The target was a DUF4911 domain-containing protein from Emticicia.

Target sequence: MKITRNSMRGDVLFLLEKYDLLHEEITPSTAREGLTITFTRKNDPRKFQRLIHYLNAENIDYYAYFCPIVKRIKVNIYVD

Starting nanobody, numbered sequentially rather than by an antibody scheme: QVQLVESGGGLVQAGGSLRLSCAASGYINSIDVMGWYRQAPGKERELVAGINWGGGRTYYADSVKGRFTISRDNAKNTVYLQMNSLKPEDTAVYYCAALGSFSRGDKYWGQGTQVTVSS

Folding the sequences together gives this model.
């Protein structure tokens, strides 16, 4: 699916439902137009990898990292 | 708080049709997605269909694609699920849900409406 400005939040929420992933919050990204998902620590790593595989397969612009301040995995998803 | 009220459930023969309605009220500006889940006895609640408030994109479980259609009436803040070609396997309590991503990540649920499909 193609993520757009008007559909972005809903599309992210549906992906999290589809892959059974728990999040703590979804916030606007500051450096680029996009959303930042902050994941809970309780997620199955294999479900997380399925999300990442989907993002790669759909050529969605994203950046995943571990934030040492909050000690959580974050994924930035960008509109392009 | 968001309040969701479902209607339209009932008993129908296999091959028949039903239309479910879900009216949203309260703090509706935070809604990003509305949709339908169902739960059959002894099974986990599963996502059936959803509609993205931001662009009107629709989502369907594979088991209902081509048979169910989700739609909305923006003036009434209401979502509909048109269910055609019903099968006994569609028998469940159908719950309306509203999804938003602010603060809590919670889903808001309706009370549910029973759909029973007889063979």
């Amino acid at each position: 699916m193609k993520i757009t400005r008007n559909s972005m939040r809903g599309d992210v929420l549906f992906l999290l439902e589809k892959y059974d992933l728990l999040h703590e919050e979804i916030t606007p990204s500051t450096a680029r137009e996009g959303l930042t998902i902050t994941f809970t620590r309780k997620n199955d790593p294999r479900k997380f990898q399925r999300l990442i595989h989907y993002l790669n397969a759909e050529n969605i612009d994203y950046y995943a990292y571990f934030c040492p301040i909050v000690k959580r995995i974050k994924v930035n998803i960008y509109v392009d | 708080q968001v309040q969701l009220v479902e209607s339209g459930g009932g008993l129908v023969q296999a091959g028949g049709s039903l239309r479910l309605s879900c009216a949203a009220s309260g703090y509706i500006n935070s809604i990003d997605v509305m949709g339908w889940y169902r739960q059959a006895p002894g099974k986990e609640r599963e996502l059936v269909a959803g509609i993205n408030w931001g662009g009107g994109r629709t989502y369907y479980a594979d088991s209902v694609k081509g048979r169910f259609t989700i739609s909305r009436d923006n003036a009434k803040n209401t979502v509909y699920l048109q269910m055609n070609s019903l099968k006994p396997e569609d028998t469940a309590v159908y719950y309306c849900a509203a999804l938003g991503s602010f603060s809590r990540g919670d889903k808001y649920w309706g009370q549910g409406t029973q759909v029973t499909v007889s063979s």

All structures and binding outcomes here were predicted by computer, not measured.

The first step paired N52->D in the binder's CDR2 with S103->R in CDR3, and predicted binding was reduced. N52 had rested against the target's helical residues S7 and G10, hydrogen bonding to the backbone of S7 and to D11, while S103 had no lasting partner. The variant could not be placed reliably, so its contacts were unknown, but an aspartate beside the target's D11 may have been repelled. The starting sequence remained the working design.

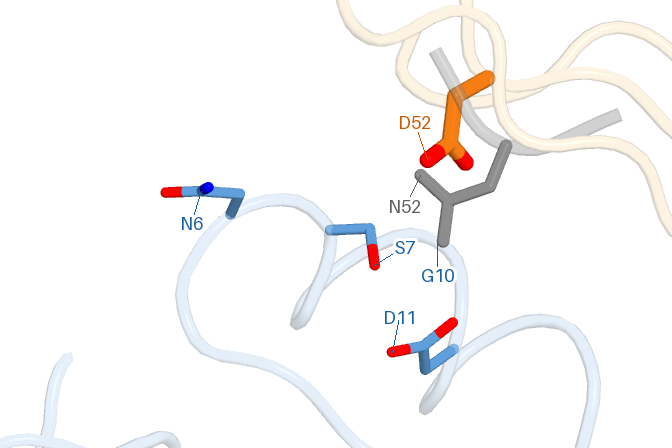
N52->D, with the old side chain in gray, the new one in orange and target residues N6, S7, G10 and D11 in blue. Throughout, dashed lines are the polar contacts of just the one model drawn; the description keeps to bonds found in a majority of the models.

The second step combined N52->I with L99->E in CDR3 and gave a much poorer predicted binder. Isoleucine could not supply the side-chain hydrogen bonds of asparagine. L99 had only grazed the target's L13 and E17, and glutamate there may have brought a negative charge close to both a nonpolar side chain and another acid. With no dependable pose and two swaps at once, the loss could not be assigned to either.

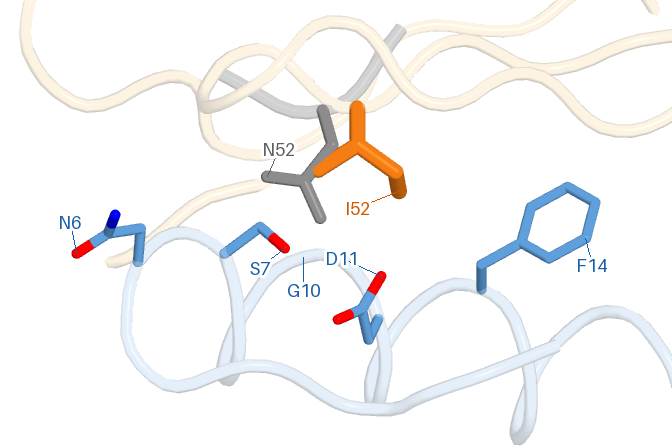
N52->I beside target residues N6, S7, G10, D11 and F14.

Next, L99->F was tried alone and was expected to reduce affinity. The position stayed hydrophobic, yet no convincing complex emerged. The rigid, bulkier ring may have fitted badly where leucine had lightly met the target's L13 and E17, which suggested that even a marginal contact could leave little spare room.

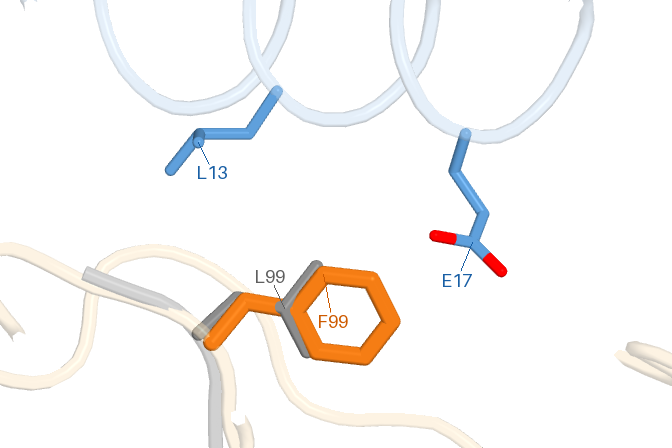
L99->F with the target's L13 and E17.

The fourth step made N52->D by itself, and predicted binding was sharply reduced. Although the pose was again uncertain, this isolated the cost of exchanging an amide for an acid of nearly the same shape. Asparagine could donate hydrogen bonds toward the target's S7 backbone and D11, whereas charged aspartate could not, and probably repelled D11. The milder loss in the first step hinted that S103->R had offset some damage, though no contacts showed how.

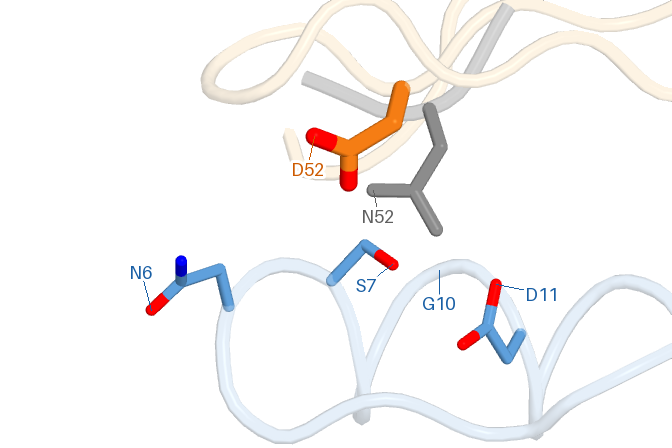
N52->D near target residues N6, S7, G10 and D11.

With G100->Y and S101->R together in CDR3, the nanobody was expected to be a far weaker binder. G100 had brushed the target's L13, and S101 had hydrogen bonded to its R9. No trustworthy pose was found for the pair. Tyrosine might have crowded the helix or restricted a flexible part of the loop, and arginine might have been repelled by R9, but the effects were not separated.

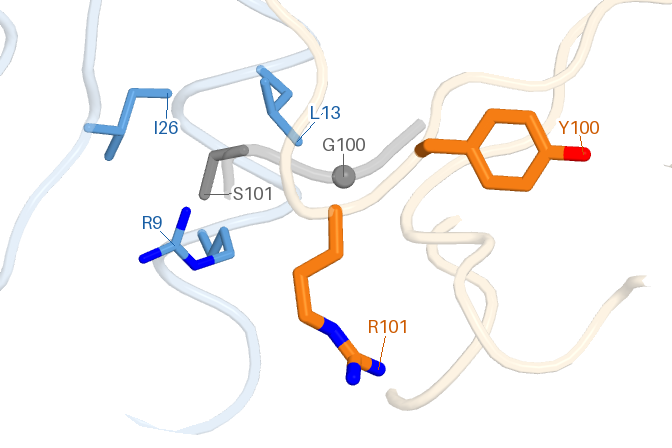
G100->Y and S101->R with target residues R9, L13 and I26.

The sixth step introduced G54->P in CDR2 and L99->P in CDR3, producing a poorer predicted binder. Both original residues had made only glancing contact, G54 with the target's N6 and S7, and L99 with its L13 and E17. Proline restricts the backbone and removes its amide hydrogen, so either loop could have been distorted, although the complex was too uncertain to tell.

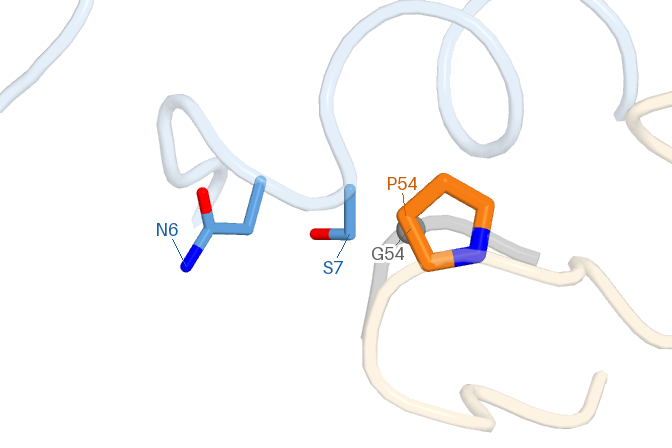
G54->P next to the target's N6 and S7.

G54->L followed, and predicted binding was essentially unchanged. Glycine had skimmed the target's N6 and S7, and leucine skimmed only N6. The position apparently had room for a side chain, but a large hydrophobic one found little to engage at this polar end of the helix. The swap was not kept.

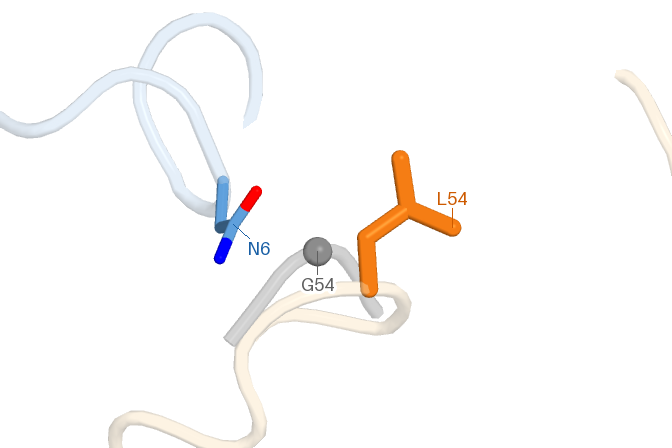
G54->L alongside target residue N6.

The eighth step, F102->L in CDR3, also left expected affinity about where it was. Phenylalanine had no consistent target contact in this design, and leucine only just reached the target's R9 and I26. Trading one loosely engaged hydrophobic residue for another seemed to matter little, and the starting sequence was still the working design.

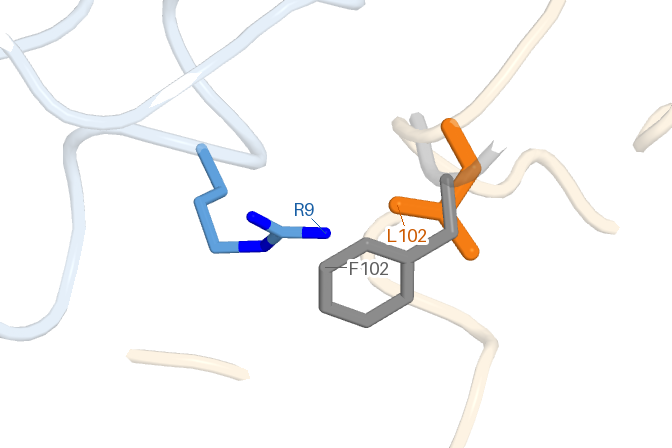
F102->L with target residue R9.

The ninth step joined G54->A and G55->S in CDR2 and was expected to enhance affinity greatly. Both glycines had made only faint contact with the target's N6 and S7. Now A54 lay against N6 and formed a backbone hydrogen bond to it, while S55 nestled against N6 and S7. The binder's Y59 gained a hydrogen bond to the backbone of the target's D11, although N52 gave up its bond to D11 and its packing against S7 and G10.

Small side chains may have filled the gap at the start of the helix while steadying a glycine-rich loop. Neither swap was tested alone, so the credit belonged to the pair, and both entered the working design.

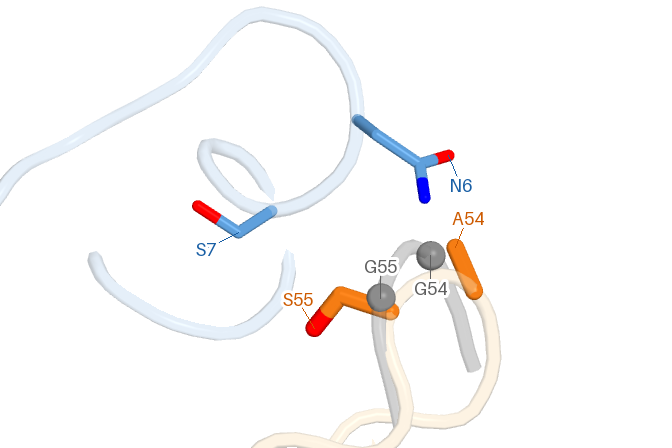
G54->A and G55->S with the target's N6 and S7.

On this new background, R57->M in CDR2 made a much poorer predicted binder. Arginine had packed against the target's D11, formed a salt bridge with it and hydrogen bonded to the backbone of K2. Methionine, long but uncharged, merely grazed the target's M1. The binder's N52 regained its bond to D11, but A54 lost its hold on N6 and S55 its packing against S7. This suggested that R57 also helped seat the rest of the loop.

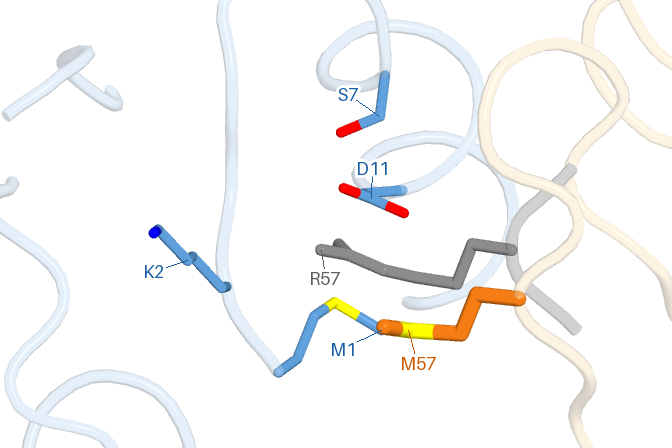
R57->M among target residues M1, K2, S7 and D11.

The eleventh step tried R57->T, and predicted binding was reduced. Threonine made only slight contact with the target's D11, replacing neither the salt bridge nor the bond to K2. The binder's A54 and S55 kept their contacts this time, and N52 settled against the target's S7, perhaps explaining why the penalty was smaller than with methionine. Arginine stayed.

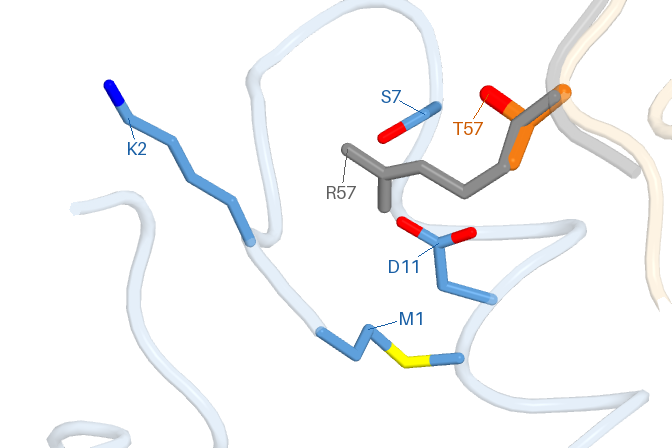
R57->T with target residues M1, K2, S7 and D11.

Then came S101->A in CDR3, which yielded a better predicted binder. Serine's hydrogen bond to the target's R9 gave way to alanine packing against R9, L13 and the strand residue I26. Nearby, the binder's V33 took over from D32 in contacting L13. The two hydrophobic target residues and the hydrocarbon stem of R9 probably formed a niche better suited to a methyl group than to a hydroxyl. A101 joined A54 and S55 in the working design.

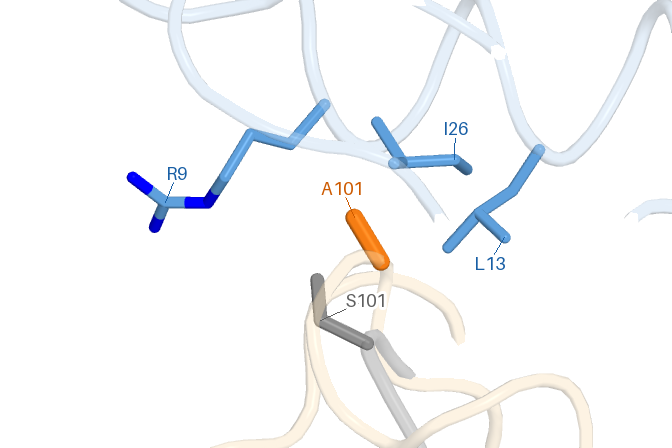
S101->A beside the target's R9, L13 and I26.

The thirteenth step, S103->P, was expected to reduce affinity substantially. Neither residue held a steady contact with the target, so local contacts did not explain the result. Across the interface, the binder's S55 lost its packing against N6 and S7, and Y59 its bond to the D11 backbone, while N52 and R57 gained contacts. A stiffer CDR3 may have altered how the whole nanobody sat.

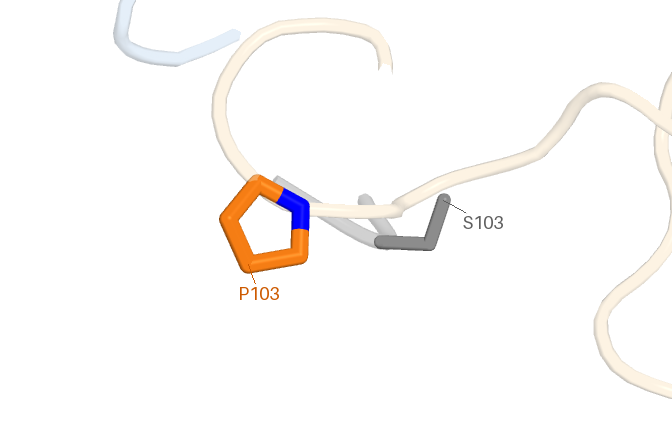
S103->P, with the old binder laid onto the new pose and no target residue close enough to draw.

After R57->P, the nanobody was expected to be a much weaker binder than the working design. Proline leaned on the target's S7 but offered nothing in place of arginine's links to D11 and K2. The binder's S55 lost its packing, and Y59 its bond to the D11 backbone. New packing by D32, N52 and Y59 of the binder evidently did not compensate, consistent with a need for a long, positive side chain at position 57.

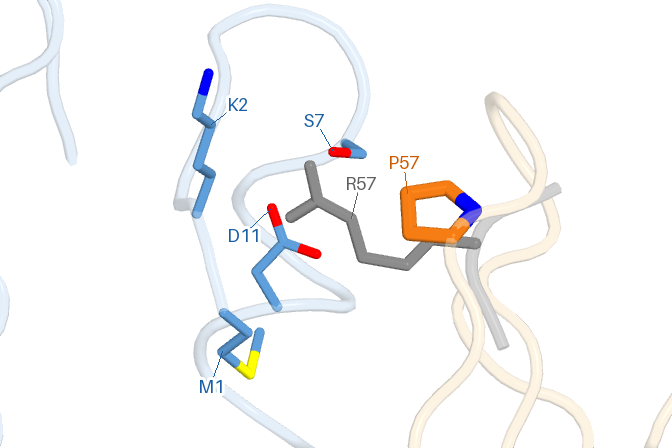
R57->P near target residues M1, K2, S7 and D11.

The fifteenth step brought R57->T and S103->P together, and predicted binding was greatly reduced. The nanobody shifted on the target, leaving T57 without a stable partner and P103 just brushing the target's strand residues E25 and I26. The binder's S55 also lost its packing against N6. Each swap had been unfavorable alone, and combining them brought no rescue.

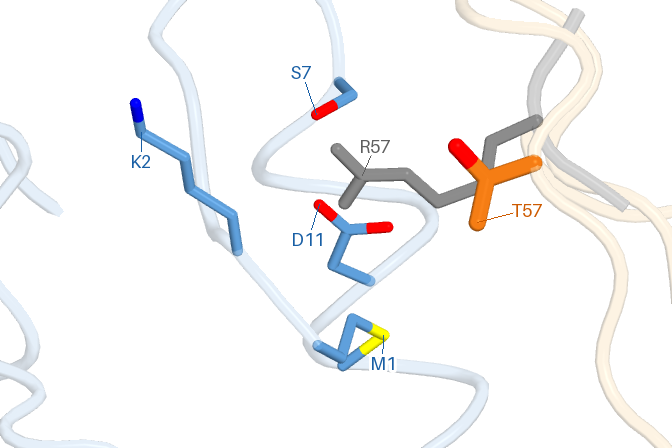
R57->T shown with the target's M1, K2, S7 and D11.

The sixteenth step made K107->N in CDR3 and gave a far poorer predicted binder. Lysine had formed a salt bridge with E17 on the target helix, whereas the shorter, neutral asparagine found no regular contact. The binder's L99 also lost its packing against E17, F102 its packing against L35, and R57 its bond to the K2 backbone. New contacts from L47 to the target's E17 and from R57 to its T4 did not make up the difference. The charge pair probably anchored this side of the interface, and lysine was retained.

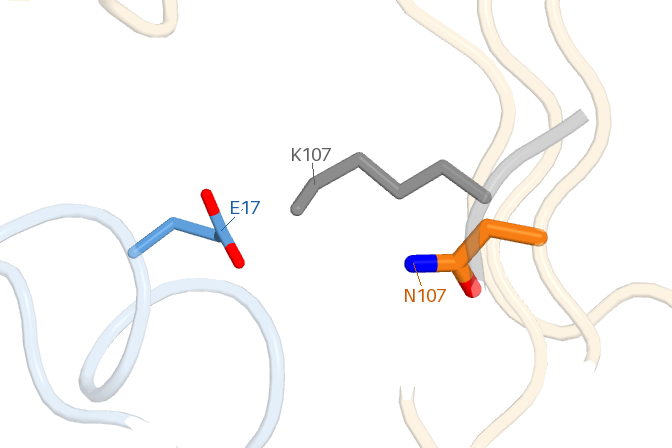
K107->N with target residue E17.

The best design overall carried G54->A, G55->S and S101->A. Its interface was modelled with confidence, and it was expected to be a much stronger binder than the starting nanobody.

Final sequence: QVQLVESGGGLVQAGGSLRLSCAASGYINSIDVMGWYRQAPGKERELVAGINWASGRTYYADSVKGRFTISRDNAKNTVYLQMNSLKPEDTAVYYCAALGAFSRGDKYWGQGTQVTVSS

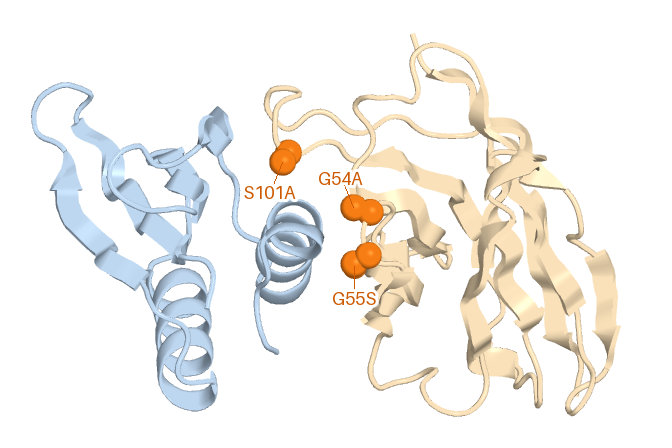
The whole final complex, with the target in pale blue, the binder in pale orange and the side chains that differ from the start as orange spheres.

Taken together, the predictions favored a binder that met the charges along the target helix with opposite ones: D32 for the target's R9, R57 for D11 and K107 for E17. Every replacement of R57 or K107 reduced predicted binding. Around these pairs, the binder's Y37 and Y59 hydrogen bonded to E17 and D11 respectively, L47 and Y59 covered the target's F14, and V33 lay against its G10 and L13. In the final model, the binder's F102 also packed against R9, I26, T27, P28 and L35, and R104 paired with the target's E25. The binder's E44 sat near the like-charged target residue D20, a possible liability that went untested.

At close quarters, the predictions favored small residues, namely alanine and serine together at binder positions 54 and 55 and alanine at 101, along with a neutral amide at 52 and leucine at 99. They argued against an acid at 52, phenylalanine at 99, the bulky pairing of tyrosine and arginine at 100 and 101, proline at 57 or 103, and losing the positive charges that faced the target's D11 and E17.